User: A methionine on one of the target's loops sits in the site for this 75-residue minibinder. The target is a cupin domain-containing protein from Actinomycetes.

Target sequence: MLADVEPPFIPEGASGMTVFVEWEPGHTGSPPHRHSGPCFGYVLEGAVRWELEGEPERVIKAGETFWEPGGEVIHYQNGNASSDVPAKYIVFMMCAPGQPMLTLVEEQELTERAHLRASRPTD

Starting binder: GASKQRIRPANPDVSALEMFDQLRGQTPRQLAELAEMFGGPDGELTEAELEEIIQKAKDPNTREFARELLAERRQ

In silico complex, binder last:
Amino acid sequence: MLADVEPPFIPEGASGMTVFVEWEPGHTGSPPHRHSGPCFGYVLEGAVRWELEGEPERVIKAGETFWEPGGEVIHYQNGNASSDVPAKYIVFMMCAPGQPMLTLVEEQELTERAHLRASRPTD
Amino acid sequence: GASKQRIRPANPDVSALEMFDQLRGQTPRQLAELAEMFGGPDGELTEAELEEIIQKAKDPNTREFARELLAERRQ
Repeated sequence: MLADVEPPFIPEGASGMTVFVEWEPGHTGSPPHRHSGPCFGYVLEGAVRWELEGEPERVIKAGETFWEPGGEVIHYQNGNASSDVPAKYIVFMMCAPGQPMLTLVEEQELTERAHLRASRPTD
Repeated sequence: GASKQRIRPANPDVSALEMFDQLRGQTPRQLAELAEMFGGPDGELTEAELEEIIQKAKDPNTREFARELLAERRQ
């Protein structure tokens, strides 16, 4: 068993979407964003920088799983942790009905919520 | 200049229109940021795919983004 977790919620009537993600060496990944429901994933190759609001940044390596609760939690980092090899992973997203795959978070809200990050980006 | 990054559906039958519908509700500027991650709109979308998005996407911001990208490509 690679993971056994209890998401805080699962959207009623959720749809599932599965995507492949590949970042070239050194790529910083997606801008800060949210998901309407839980996401689960697995790193196929390389290593991924991983930061959720409220949790310290960590590195997820090939052969390891990850998950995020969705909802109000901001996903700050998901880029390539390596300058030498690509990072490749698969993610399954449970999306609330009528909601997009992800929503970017605007700078004003990032500023307002910065105090919730466990690893502050700058001071 | 690094290589473009890809976020792509696991099911290869998912169209560009379907994928972009998953980005609805975001501004054209936000869509441009997401397009860099997907690699599709700038590097792999055909003019026919852009025309389909312009004609059929449910979200007006998605249609406007596709119009801007198509106009840019024809310059």

How does the binder meet that methionine?

Model: Binder residues M19, Q22 and F38 gather around it, at target position M101. Nearby, the binder's second helix covers target L102 and L104, while binder residues 6 to 10 run alongside the target strand from T18 to W23. All structures and binding outcomes here are computed, with none confirmed by measurement.

User: Each mutant builds on the current lead, initially the starting binder. What is the expected effect of S3T?

Model: Essentially no effect on binding is expected. Binder S3, in a loop, has no steady partner. Threonine touches target E24, but that peripheral contact seems to add little, and the lead stays.

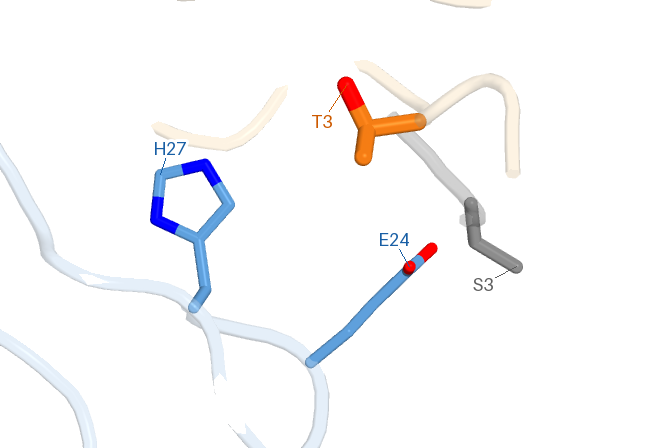
S3T near target E24 and H27, with the old side chain gray, the new one orange and target residues blue. Here and below, any dashes link polar atoms that lie close in one sampled model; the discussion ignores those that don't recur across predictions.

User: Does the Q22I mutant bind less well than the current lead?

Model: Yes, it is predicted to bind less well. Q22, in the first helix, lies against target M17 and M101 and makes a backbone hydrogen bond with M101. Isoleucine leaves the pose uncertain; its branching next to the backbone may fit poorly here.

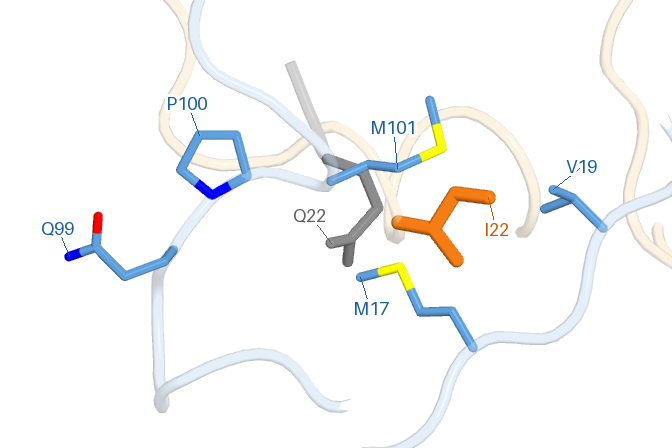
Q22I with target M17, V19, Q99, P100 and M101.

User: Is binding preserved with P9G and E33D together?

Model: No, predicted binding is reduced. P9, in the binder's strand, only grazes target T18 and V19, while E33 rests on target L104. The mutant has no reliable pose. Glycine may loosen the strand and aspartate shortens the reach, but their effects can't be separated.

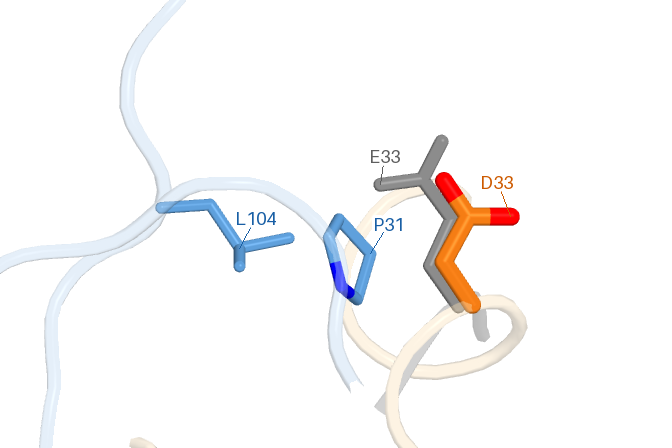
E33D with target P31 and L104.

User: Would ordering K4H with M37Q give me a better binder?

Model: No, an equivalent one, as modelled. Binder position 4 has no steady contact either way. M37 lies against target W23, S30 and P31; glutamine keeps W23 and S30, loses P31 and hydrogen-bonds to S30. Binder R24 also loses some packing. The gains and losses may cancel, and neither change is kept.

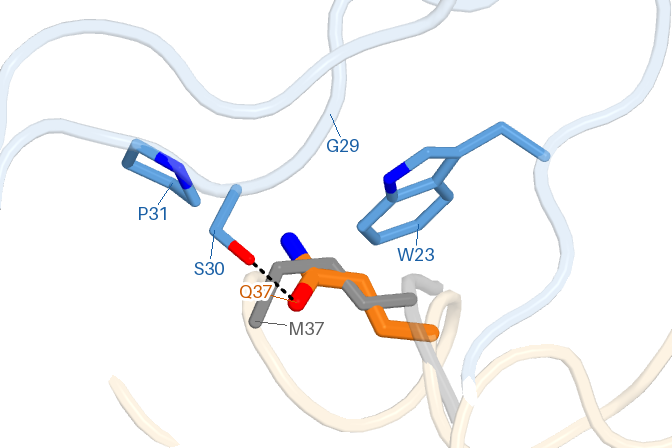
M37Q with target W23, G29, S30 and P31.

User: Say whether Q26L raises binding.

Model: It doesn't; it lowers predicted binding. From a binder loop, Q26 hydrogen-bonds to the backbone of target L102 and L104. Leucine's side chain cannot make such bonds, which may be why no dependable pose emerges.

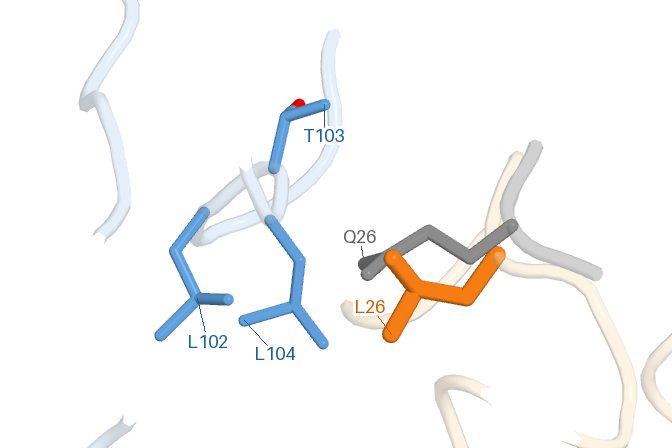
Q26L, laid onto the earlier design's pose, with target L102, T103 and L104.

User: Assess whether Q30Y damages binding.

Model: It does; modelled binding suffers. Q30, in the second helix, sits against target L104. Tyrosine's ring may be too bulky there, though the mutant's placement is too uncertain to show it.

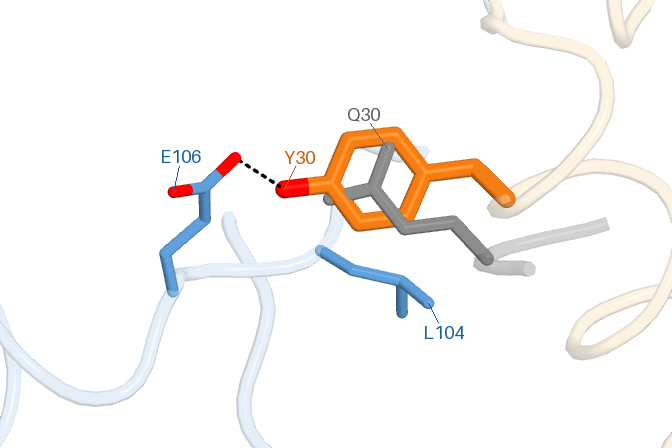
Q30Y with target L104 and E106.

User: What should I expect from Q26N?

Model: It is expected to enhance binding. Asparagine keeps the hydrogen bonds to the backbone of target L102 and L104, although binder E33 slips off L104. The shorter amide plausibly makes the same bonds with less flexibility to give up. This becomes the current lead.

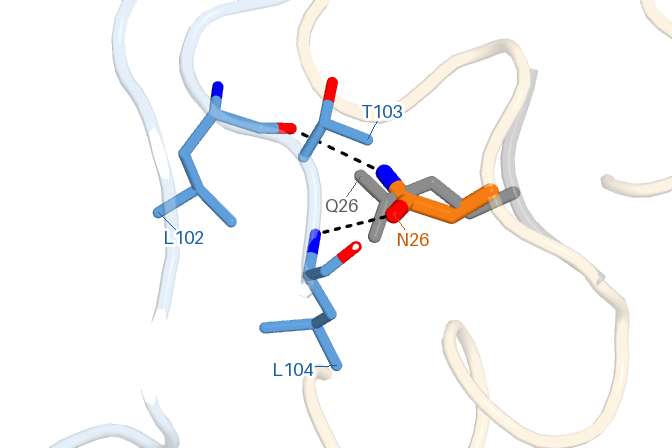
Q26N with target L102, T103 and L104.

User: Does adding A10S and Q30Y make it bind less well?

Model: Yes, far less well in the prediction. Binder A10 makes a backbone hydrogen bond with target T18 and nestles against T18 and F20. In this lead, Q30 touches target L104 and hydrogen-bonds to E106. The mutant cannot be placed reliably. Q30Y was unfavorable on the earlier lead, but serine's share is unknown.

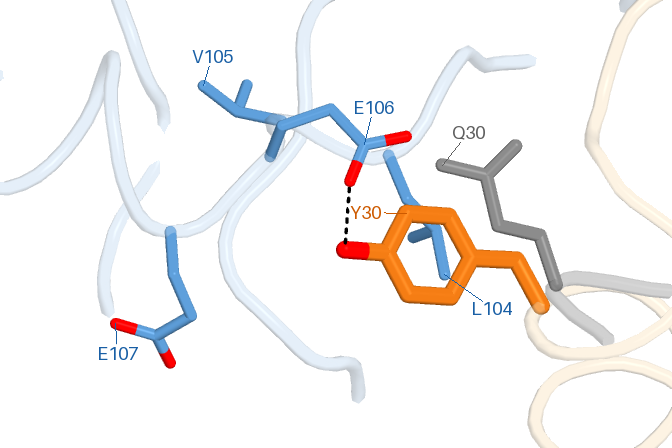
Q30Y with target L104, V105, E106 and E107.

User: Is binding preserved with R24K?

Model: No, it is predicted to drop. R24, in a binder loop, hydrogen-bonds to the backbone of target G98 and Q99 and lies along G98 to P100. Lysine keeps only the G98 packing. Binder M37 also loses target P31, while Q30 gains a bond to the L104 backbone. Positive charge alone apparently doesn't replace arginine.

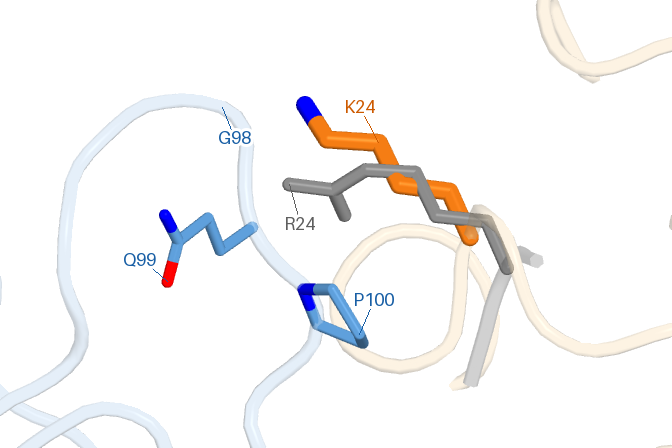
R24K with target G98, Q99 and P100.

User: Would ordering R24A with E33R get me a better binder?

Model: No, the prediction is for a comparable one. Alanine gives up arginine's hydrogen bonds and only brushes target P100. Binder E33 touches target P31 in this lead, and R33 reaches both P31 and L104. Binder Q30 again bonds to the L104 backbone. These gains may offset the loss, so R24 isn't indispensable in every setting. The lead is unchanged.

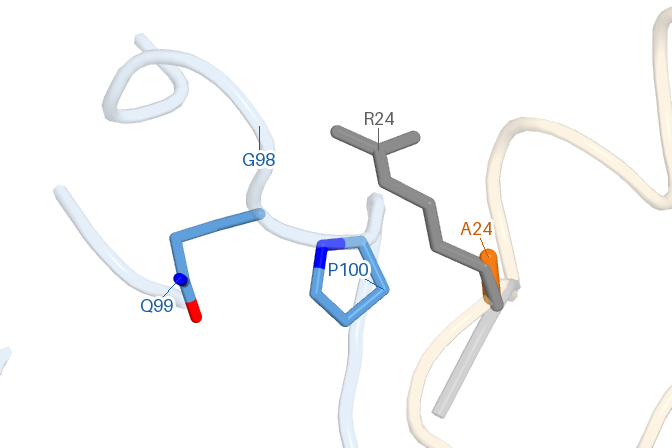
R24A with target G98, Q99 and P100.

User: Say whether I7Q raises binding.

Model: It doesn't; computed binding falls. I7, in the binder's strand, fits against target V19, V21 and W23. Glutamine holds none of them, and neighboring binder R6 loses its backbone bond to target E22, its packing with W23 and its salt bridge to E24. A hydrophobic side chain here seems to anchor the strand.

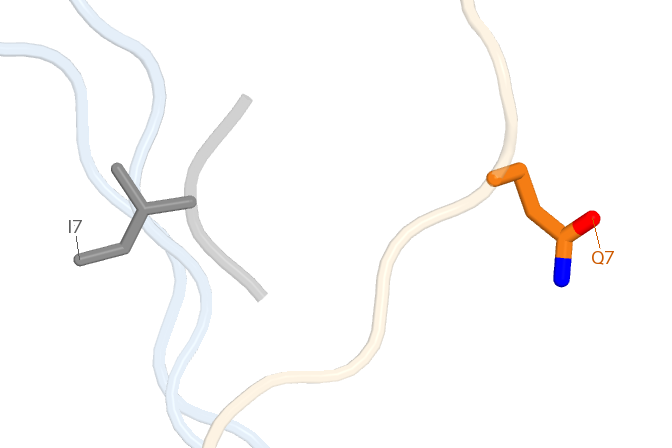
I7Q, with the old binder laid onto the new pose.

User: Assess whether Q22F damages binding.

Model: It doesn't; predicted binding improves. In this lead, Q22 touches target M17 and has its backbone bond to M101. Phenylalanine keeps both and adds packing with M101. Binder N26 gains contact with target T103, and binder Q30 and E33 with L104. A flat ring may suit the methionines in a way branched isoleucine does not. Q22F joins Q26N in the current lead.

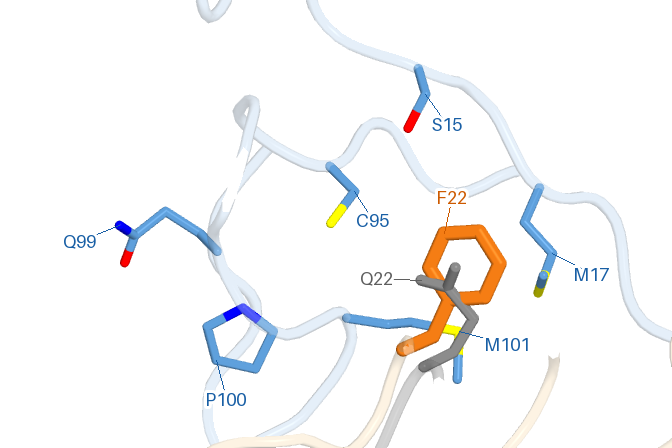
Q22F with target S15, M17, C95, Q99, P100 and M101.

User: What is the expected effect of R24M?

Model: It is expected to diminish binding. Methionine still touches target G98, but loses arginine's hydrogen bonds to the backbone of G98 and Q99. As with lysine, those bonds seem to be missed when nothing compensates.

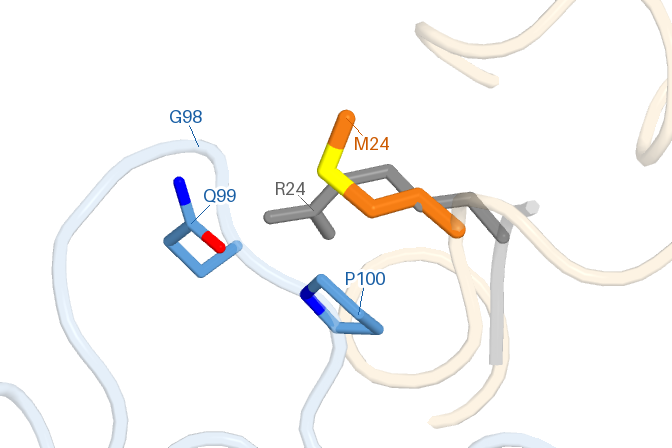
R24M with target G98, Q99 and P100.

User: Does a mutant with F20Y and F22Q bind less well?

Model: No, it is predicted to bind better. Binder position 20, in the first helix, has no steady target contact with either ring. The restored Q22 touches target M17 and M101 and keeps the backbone bond, just as phenylalanine does, so the contacts don't explain the gain. This is the new lead. It differs from the earlier Q26N lead only by F20Y, suggesting that tyrosine helps indirectly.

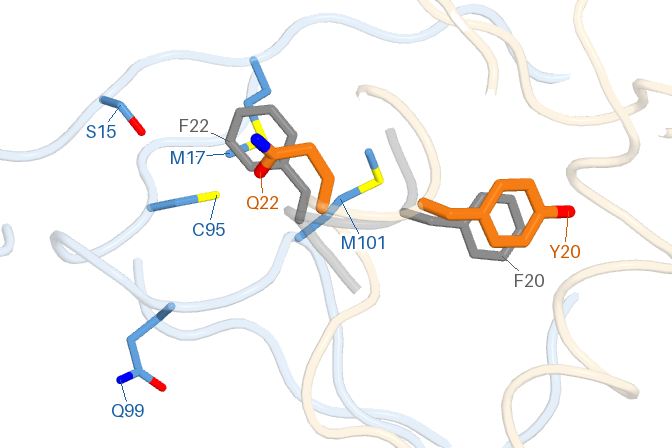
F22Q and F20Y with target S15, M17, C95, Q99 and M101.

User: Is binding preserved with P9A?

Model: No, predicted binding is greatly reduced. Alanine loses proline's light touch on target T18 and V19, and binder R6 loses its backbone bond to target E22 and its packing with W23 and H27. New contacts, from binder N11 to the target F20 backbone and binder L23 to target L102, don't make up for it. Proline's rigid ring may hold the strand in position.

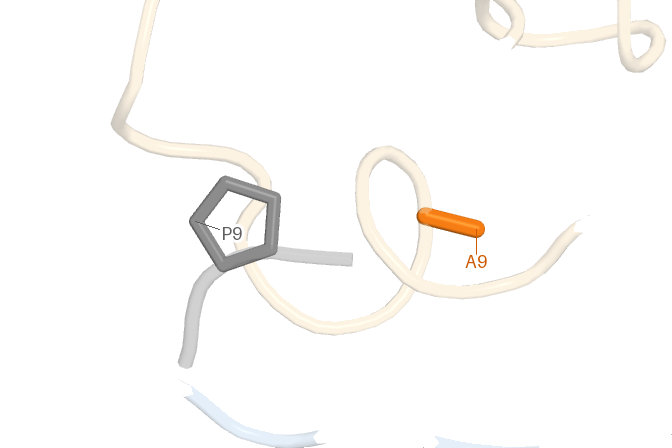
P9A, with the old binder laid onto the new pose.

User: Would ordering F38Q give me a better binder?

Model: No, a much worse one, by prediction. F38, in the second helix, presses against target M101 and L102. Glutamine only skims M101, and binder Q22 loses its packing there too, although binder L23 picks up L102. This greasy patch appears to need a large hydrophobic partner.

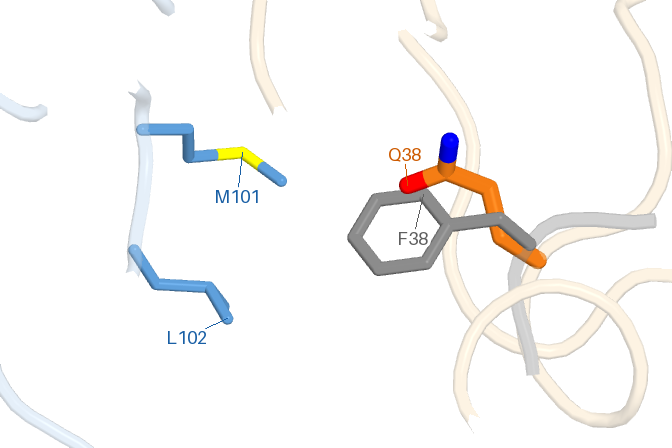
F38Q with target M101 and L102.

User: Say whether L34E raises binding.

Model: It doesn't; it sharply lowers modelled binding. L34, on the same helix, meets target L102 and L104. With glutamate there is no trustworthy pose, probably because burying a charge against leucines is costly.

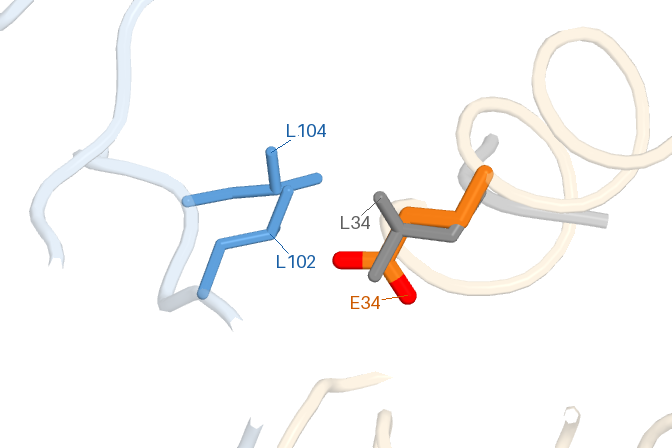
L34E with target L102 and L104.

User: Assess whether P9S damages binding.

Model: It does; binding is predicted to suffer, though less than with alanine. Serine loses the faint contact with target T18 and V19, while binder L23 again reaches target L102. Every mutant lacking this proline fares worse, consistent with a role in shaping the strand.

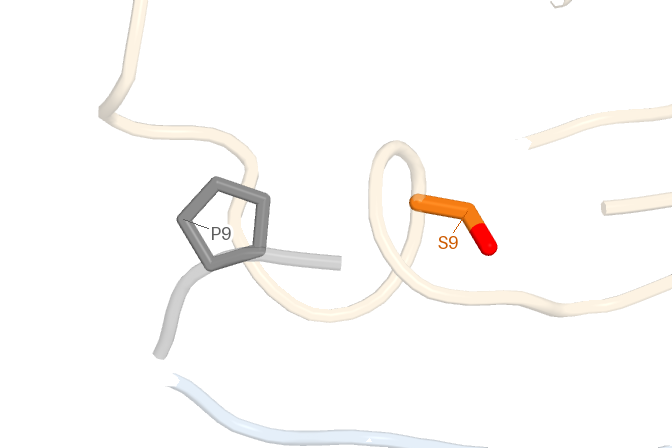
P9S, with the old binder laid onto the new pose.

User: Which design is best overall?

Model: The one carrying F20Y and Q26N, with glutamine back at position 22. It is predicted to bind far better than the starting binder, and its modelled interface is confident.

Final binder: GASKQRIRPANPDVSALEMYDQLRGNTPRQLAELAEMFGGPDGELTEAELEEIIQKAKDPNTREFARELLAERRQ

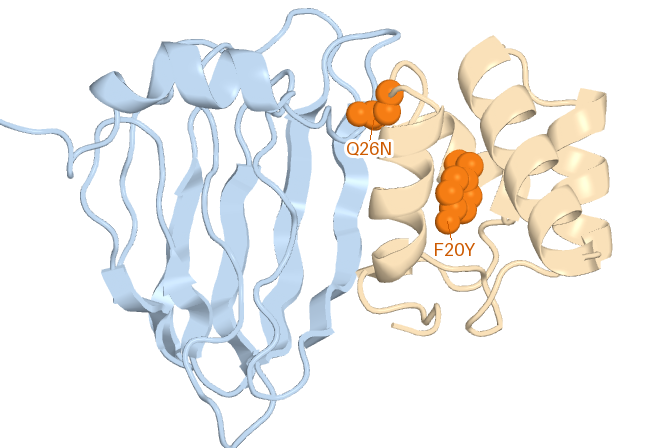
The final complex, with the target pale blue, the binder pale orange and side chains that differ from the start as orange spheres.

User: What does this target want from a binder?

Model: The predictions favor a strand paired with target T18, F20 and E22 through the backbones of binder A10, R8 and R6. Hydrophobic I7 covers target V19, V21 and W23, and P9 seems to maintain the strand's shape.

At the target's M101, L102 and L104, they favor hydrophobic cover from binder L34 and F38, together with polar side chains that reach the loop's backbone: asparagine at binder position 26 and arginine at 24. Binder Q30 adds a hydrogen bond to target E106. Binder position 22 accepts glutamine or phenylalanine, and tyrosine is favored at 20 despite having no steady contact.

They argue against polar or charged replacements at binder positions 7, 34 and 38, isoleucine at 22, leucine at 26, tyrosine at 30, lysine or methionine at 24, and giving up P9.